# Mutations in a nanobody against a Runella nucleotidyltransferase

The target was a nucleotidyltransferase from Runella sp., possibly a single domain of it.

Target sequence: MSLFEENRWLQRFQNYQRALTHLDQALKSTEDKSIDEFSDLEIQGTIKCFEMVFDLSWKVLQDYFEEQGYEIGKGPKMNIQQAFKDNLIKDGDEWAKMLDSRNKAAHAYDGDMATEILEKIISSYYFLFDDLDKVLTRIKNNG

Starting nanobody, numbered sequentially rather than by an antibody scheme: QVQLQESGGGLVQPGGSLRLSCAASGTIFSSNAMGWYRQAPGKERELVASIPPEGITHYAESVEGRFTISRDNVKNTLYLQMNSLKPEDTAMYYCRDLITRSWGQGTQVTVSS

In silico complex, binder last:
């Protein structure tokens, strides 16, 4: 067995999975609370976890496409679009909304904006990340 | 105080269909994302499908194409149409308001010949 530090997308994928576990733990730690009962720390902590998972999600895709010989530009938009074209993700429009939420999260000191992003994380974005984890796990195991 | 009450479970043969309902009260149903979860014996509770107030429904891979989540905001009722049922779908099914994080009591679905 050889651990290839050169296998960049698999190392990035491990980091994605760790970040997703942290997001999952953040959501589980508040499972008995309505969203309006979250403390500011719980809201911002969950949003920070979301930011990390999202940033890693498109970077994993970018590294994967580079390994496959694609010449996709850097950044989330093109890599998400290619993932949709290749059926690695199913909900391209929802991923585009997630990119918009990620960009807004950097400035989510407004309580209404933070709450809106949190609601979407809980009701939608977490499941998109979980789906991507399953897709990439199948690729890793078959590959 | 949010109350969620599921109904429509039962015993059905493989290949059959069931329609689950969840009546909601004490919440602003039309504003909240809703979900169906299930728990098979010895397993963790898992998401089956979710429906936001706006946007796209989400389905677990194992049920996609066979199950349809829908909502009636006038009646404050969440539905799960379950077609082409398999023995693997046997579980207690729970309605959840994803914003208030409230759970229903569950309804049993058993797929057996």
């Amino acid at each position: 067995m050889s651990l290839f530090e050169e296998n960049r997308w698999l190392q990035r994928f491990q980091n994605y999975q760790r970040a997703l576990t942290h997001l999952d733990q953040a959501l589980k730690s508040t499972e008995d609370k309505s969203i309006d009962e979250f403390s500011d720390l719980e809201i911002q902590g969950t949003i920070k976890c979301f930011e990390m998972v999202f940033d890693l999600s498109w970077k994993v895709l970018q590294d994967y496409f580079e390994e496959q010989g694609y010449e996709i530009g850097k950044g989330p938009k093109m890599n998400i679009q290619q993932a949709f074209k290749d059926n690695l993700i199913k909900d391209g429009d929802e991923w585009a909304k997630m990119l918009d939420s990620r960009n807004k999260a950097a400035h989510a000191y407004d309580g209404d904006m933070a709450t809106e992003i949190l609601e979407k994380i809980i009701s939608s974005y977490y499941f998109l990340f979980d789906d991507l984890d399953k897709v990439l796990t199948r690729i890793k195991n078959n590959g | 105080q949010v109350q969620l009450q599921e109904s429509g479970g039962g015993l059905v043969q493989p290949g059959g269909s069931l329609r689950l309902s969840c009546a909601a009260s004490g919440t602003i149903f039309s504003s909240n994302a809703m979900g169906w979860y299930r728990q098979a014996p010895g397993k963790e509770r898992e998401l089956v499908a979710s429906i936001p107030p706006e946007g796209i429904t989400h389905y677990a891979e194992s049920v996609e194409g066979r199950f349809t989540i829908s909502r009636d905001n006038v009646k404050n009722t969440l539905y799960l149409q379950m077609n082409s049922l398999k023995p693997e779908d046997t579980a207690m099914y729970y309605c959840r308001d994803l914003i208030t994080r409230s759970w229903g009591q569950g309804t049993q679905v058993t797929v057996s010949s």

All structures and binding outcomes here were computed predictions, with no experimental affinity data behind them.

## Design 1: R101K

In the binder's CDR3, R101 donated hydrogen bonds to the backbone of target L27, T30 and K33 and lay against E31 and K33. The R101K mutant looked like a step backward in predicted binding and was dropped. Lysine kept most of these contacts but missed L27. Charge alone was probably insufficient, since arginine's broad guanidinium group can reach more backbone carbonyls at once than lysine's amine.

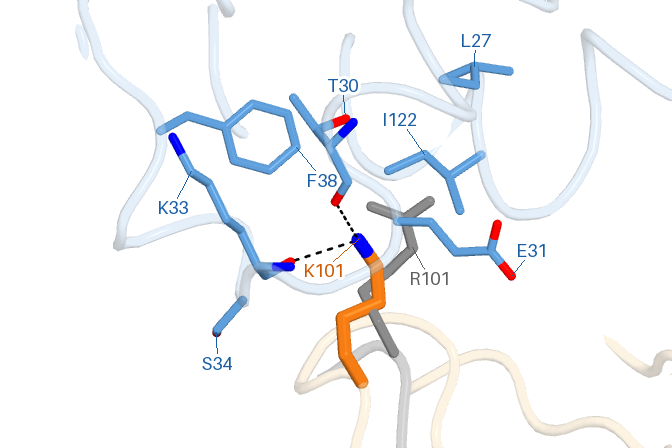
R101K near target L27, T30, E31 and K33, with the old side chain in gray, the new one in orange and target residues in blue. Only one of the repeated predictions is pictured each time, with dashes for its possible hydrogen bonds; some don't hold up in repeat predictions, and the text doesn't count them.

## Design 2: I56Y

I56, in CDR2, only grazed target D91 and D93. The binder bearing I56Y outperformed the parent sequence in the prediction and became the new parent. Tyrosine rested against target D91, E94 and L128, while binder H58 gained a hydrogen bond to target D131. The longer, flat side chain likely covered a partly polar, partly hydrophobic surface that isoleucine had left open.

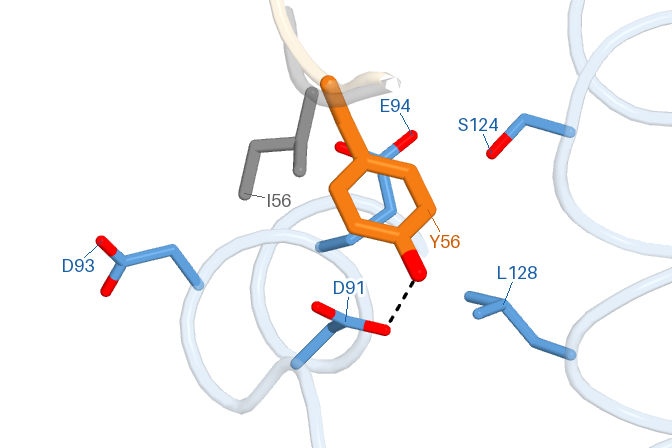
I56Y beside target D91, D93, E94 and L128.

## Design 3: E54S

E54, also in CDR2, had no lasting contact with the target. E54S was expected to weaken binding and was not kept. Serine just brushed target E94. Binder Y56 traded its contact with E94 for contacts with target K90 and D131, and binder S50 met target F127. However, the salt bridge from binder E64 to target K90 disappeared, as did the backbone hydrogen bond from binder I99 to target I35. These losses may have outweighed the gains.

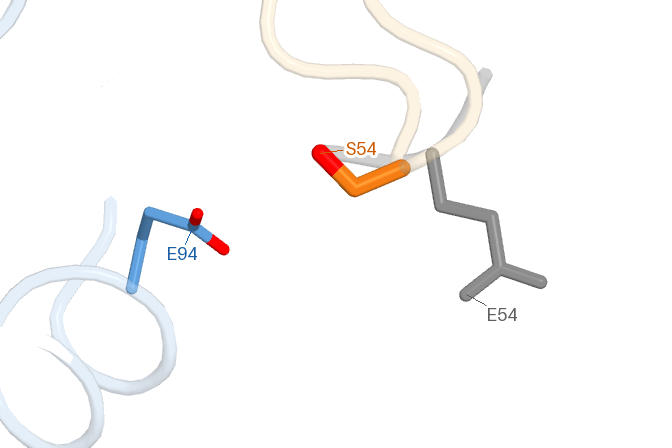
E54S near target E94, with the old binder superimposed on the new pose.

## Design 4: Y56R+I99Y+T100M

Y56 covered target D91, E94 and L128. In CDR3, I99 contacted target I35 and E119 and bonded to the I35 backbone, while T100 skimmed target K33 and S34. The triple mutant looked like a large step backward in modelled binding and was discarded. Y99 preserved isoleucine's contacts and M100 leaned on target S34, but R56 offered only a salt bridge to target D91. An exposed ion pair may have been a poor substitute for the ring, although the three effects could not be separated.

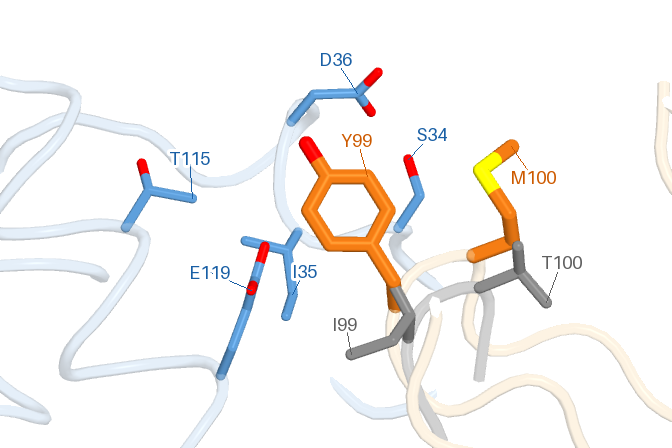
I99Y and T100M near target S34, I35 and E119.

## Design 5: A33Q+Y56H+R101Y

A33, in CDR1, lightly touched target S123, Y56 lay on target D91, E94 and L128, and R101 bonded to the target backbone at L27, T30 and K33. The binder bearing A33Q+Y56H+R101Y was predicted to fall far short of the parent sequence, which was retained. No reliable binding geometry emerged, so new contacts could not be assigned. Altering two well-connected side chains together was a plausible cause.

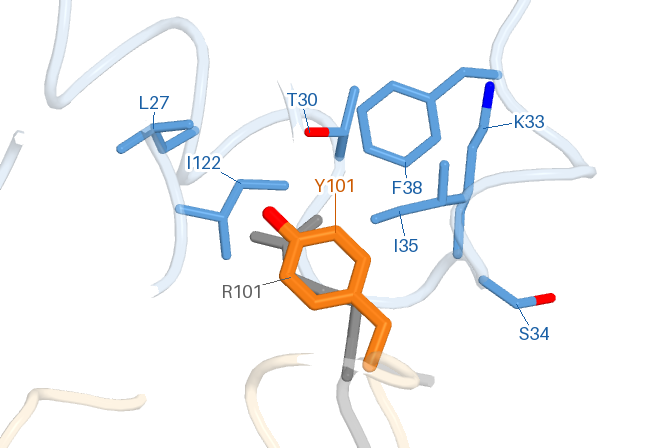
R101Y with target L27, T30, K33 and I122.

## Design 6: Y56V+Y59E+L98F

Y56 spanned target D91, E94 and L128, Y59 in CDR2 grazed target K90, and L98 in CDR3 rested on target S123. Y56V+Y59E+L98F was expected to weaken binding and was set aside. F98 reached target I122, S123 and F127, and E59 made a backbone hydrogen bond to target K90. Yet V56 scarcely met target D91, and binder I99 stopped packing against target I35. The reduced coverage at position 56 may have masked benefits elsewhere.

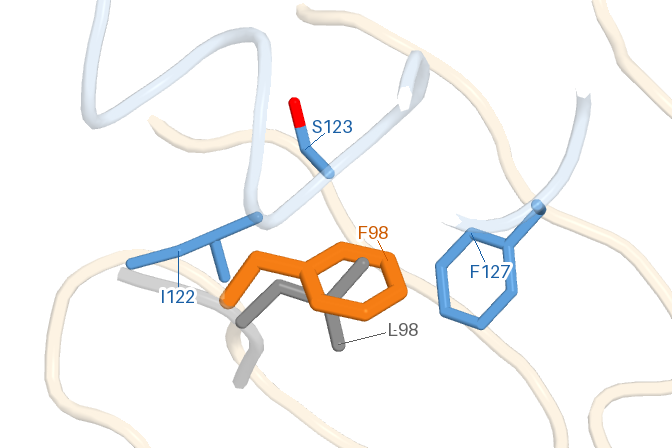
L98F beside target I122, S123 and F127.

## Design 7: P53V+Y56T+H58Y

Within CDR2, P53 had no stable target contact, Y56 covered target D91, E94 and L128, and H58 lay against target F127 and D131, hydrogen bonding to the latter. In the prediction, this mutant looked like a step backward, leaving the parent sequence unchanged. V53 made no steady contact, T56 packed and bonded only with target D91, and Y58 merely brushed target L128. Binder R101 also lost its bond to the target K33 backbone. Tyrosine apparently could not reproduce the fit of the smaller histidine, though the other mutations confounded that reading.

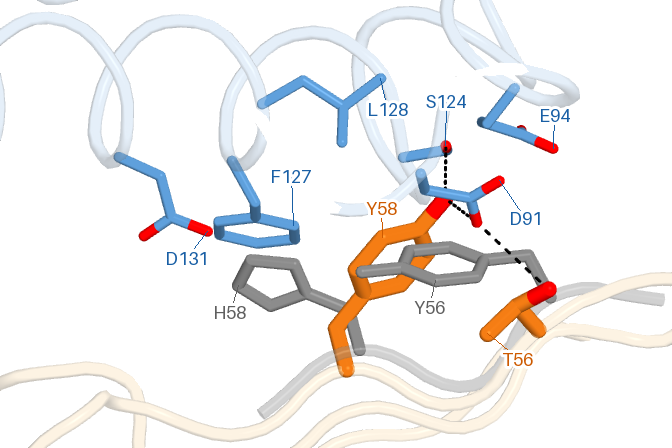
Y56T and H58Y near target D91, E94, F127, L128 and D131.

## Design 8: N32L

N32, in CDR1, made no consistent contact with the target. The binder bearing N32L underperformed the parent sequence by a wide predicted margin and was dropped. Leucine made no such contact either, but binder Y56 left target E94 and L128 for K90, and binder L98 left target S123. New contacts from binder S50 to target F127 and binder H58 to target D130 evidently did not compensate. The effect was presumably indirect, perhaps through loop conformation.

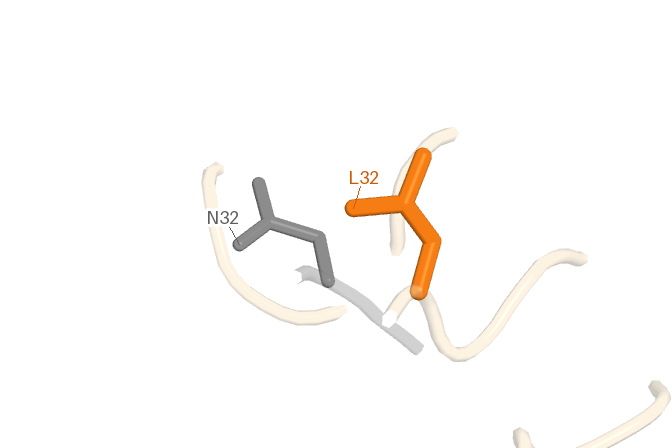
N32L, with no target residue close enough to be drawn.

## Design 9: A33G+P52N+T57K

A33 grazed target S123, while P52 and T57 in CDR2 had no regular partners on the target. A33G+P52N+T57K was expected to improve binding, and all three mutations entered the parent sequence. G33 still grazed target S123, N52 lightly touched target E94, S123 and S124, and K57 had no steady contact. Binder S50 settled against target F127, and binder R101 added a hydrogen bond to target T30. Replacing proline and introducing glycine may have let the loops adjust, but no single mutation could be credited.

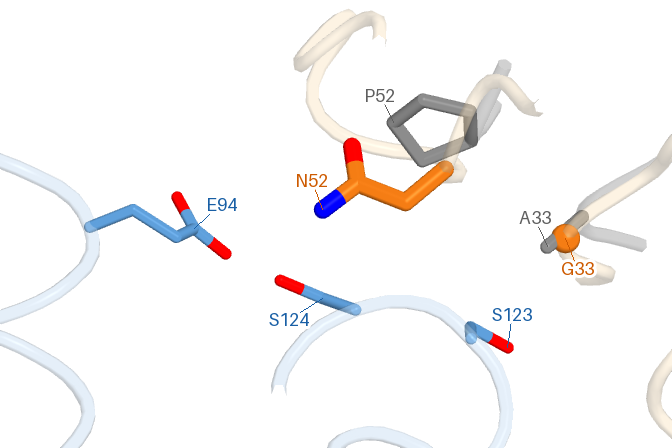
P52N and A33G near target E94, S123 and S124.

## Design 10: S50Y+R96F+R101Q

S50 in CDR2 rested on target F127. In CDR3, R96 bonded to the backbone of target E31, and R101 bonded to target L27 and T30 while lying against E31 and K33. The triple mutant looked like a major step backward in computed binding and was not kept. Y50 packed against target S123 and F127 and bonded to the S123 backbone, and Q101 reached the backbone of target T30 and K33. F96, whose side chain cannot donate hydrogen bonds, found no partner. Removing both positive charges beside acidic target E31 was probably costly.

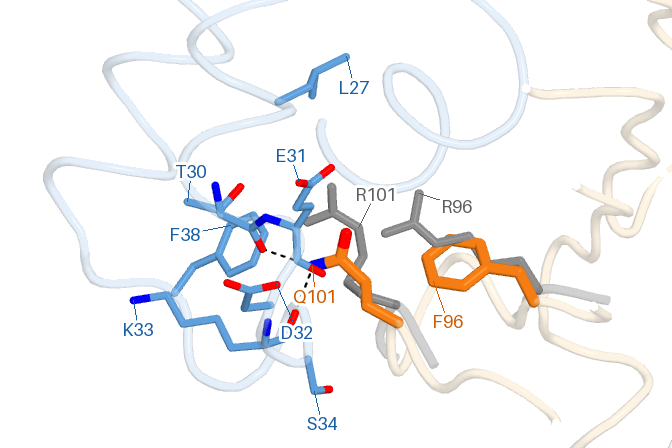
R101Q and R96F near target L27, T30, E31 and K33.

## Design 11: N32L

In the parent sequence that now carried A33G+P52N+T57K, N32 still had no persistent target contact. The binder bearing N32L was predicted to underperform this parent and was discarded. L32 likewise had no steady partner, and the only notable change was a new salt bridge from binder E54 to target K120. The contacts did not explain the decline.

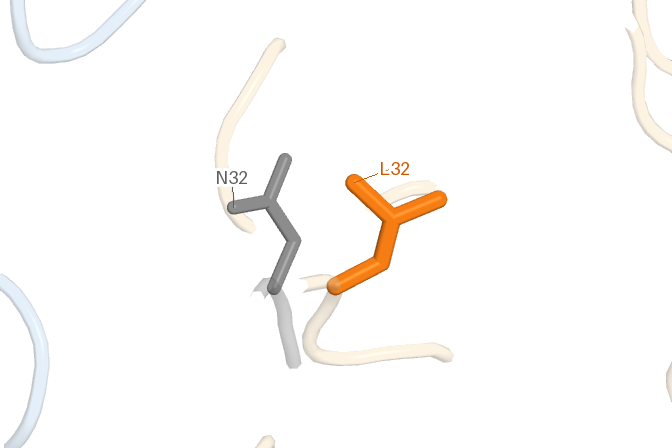
N32L, with no target residue within drawing distance.

## Design 12: I28S+N32L+E54S

Neither I28 and N32 in CDR1 nor E54 in CDR2 engaged the target steadily. I28S+N32L+E54S was expected to improve binding and became the parent sequence. S28 and L32 had no stable partners, but S54 hydrogen bonded to target E94 and K97. Binder N52 bonded to target S124, and binder Y56 gained target K90 and D131 while losing a hydrogen bond to D91. Binder I99 released target I35.

A small hydroxyl plausibly suited this spot because it can both donate to a carboxylate and accept from lysine. However, E54S and N32L had each been unfavorable alone in earlier parents, so the gain seemed to depend on the surrounding sequence.

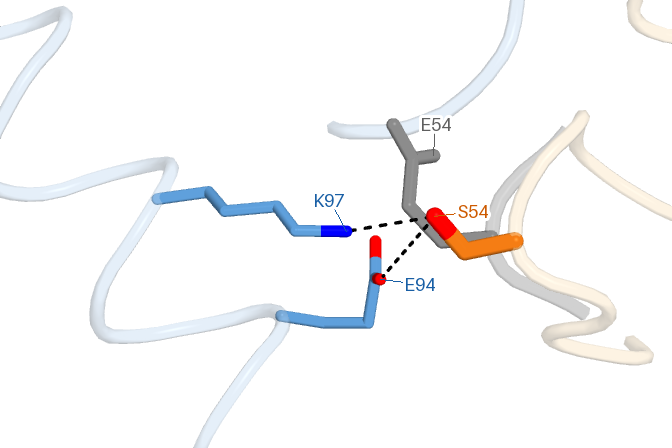
E54S beside target E94 and K97, with the old binder superimposed on the new pose.

## Design 13: G33K+L98T+R101P

Binder G33 skimmed target S123, L98 lay on target S123 and F127, and R101 bonded to target T30 and K33 and touched E31. This mutant looked like a large step backward in predicted binding and was dropped. Its placement on the target was too uncertain to assign contacts. Proline lacks arginine's hydrogen bond donors, threonine offers less hydrophobic surface than leucine, and lysine might have crowded position 33. Any of these could have contributed.

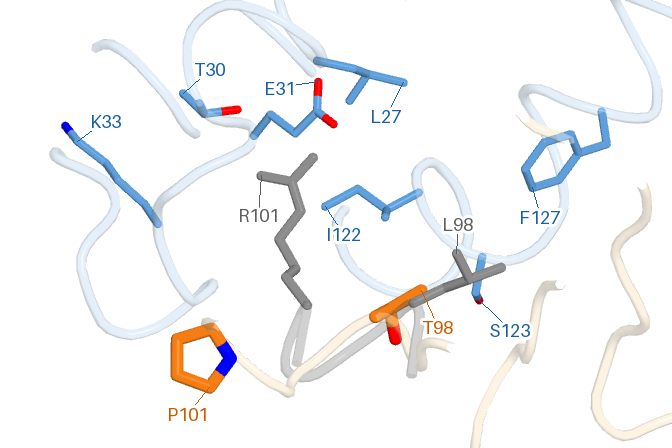
R101P and L98T near target T30, E31, K33, S123 and F127, with the variant superimposed on the earlier design's pose.

## Design 14: S28D+Y56I+K57T

S28 had no steady target contact. Y56 covered target K90, D91, E94 and L128 and bonded to D131, while K57 made a backbone hydrogen bond to target K90. The binder bearing S28D+Y56I+K57T was modelled as greatly underperforming the parent sequence, which stayed in place. D28 found no partner, I56 retained only target D91 and E94, and T57 just grazed target K90 and D131. Binder S54 also lost its bond to target E94, and binder I99 left target S123. Shortening residue 56 probably contributed, consistent with design 2.

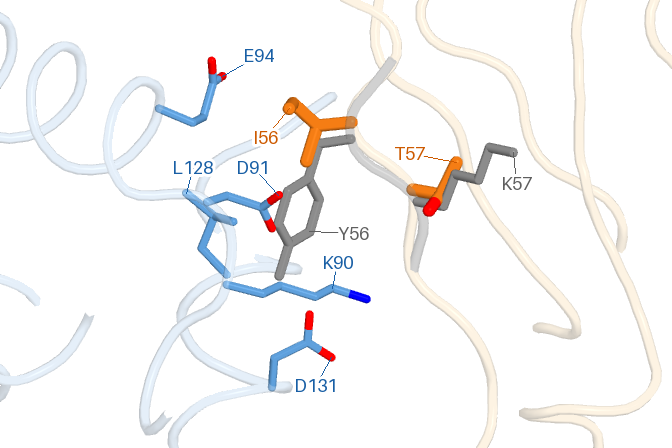
Y56I and K57T near target K90, D91, E94, L128 and D131.

## Design 15: S54G+Y56T+K57T

S54 bonded to target E94 and K97, Y56 stretched across target K90, D91, E94, L128 and D131, and K57 held a backbone hydrogen bond to target K90. S54G+Y56T+K57T was expected to weaken binding greatly and was not kept. T57 preserved the backbone bond, but G54 had no stable contact and T56 packed and bonded only with target D91. Losing the serine hydroxyl and tyrosine ring together likely stripped CDR2 of much of its grip.

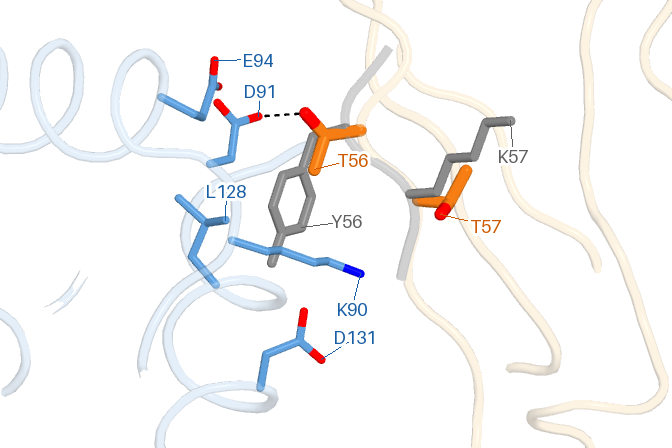
Y56T and K57T beside target K90, D91, E94, L128 and D131.

## What the predictions favored

Design 12 was the best overall, with a confidently modelled interface and far better predicted binding than the starting nanobody. It carried I28S+N32L+A33G+P52N+E54S+I56Y+T57K.

Final sequence: QVQLQESGGGLVQPGGSLRLSCAASGTSFSSLGMGWYRQAPGKERELVASINPSGYKHYAESVEGRFTISRDNVKNTLYLQMNSLKPEDTAMYYCRDLITRSWGQGTQVTVSS

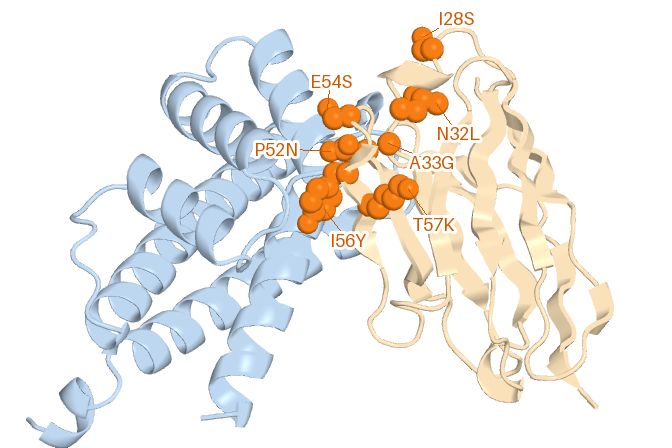
The final complex, with the target in pale blue, the binder in pale orange and side chains that differ from the start as orange spheres.

The predictions favored a CDR2 that combined aromatic coverage with hydrogen bonding. Tyrosine at binder position 56, the only improvement isolated by a single mutation, spanned target K90, D91, E94 and L128 and bonded to D131. Binder H58 contacted target F127 and bonded to D130 and D131. Small polar residues suited positions 52 and 54 in the final context, reaching target E94, K97 and S124, while positions 57 and 59 made backbone hydrogen bonds to target K90 and K134.

Target F127 was met by binder L47, S50 and L98, and the aliphatic L98 and I99 together covered target S123 and E119. The target segment from T30 to K33 favored positively charged hydrogen bond donors, supplied by binder R96 and R101.

The predictions argued against replacing R101, even with lysine, and every combination that removed Y56 fared worse. Large residues at binder position 33 appeared only in combinations with no reliable pose. N32L and E54S were favored only together with I28S in the later parent, so neither should be assumed to help alone.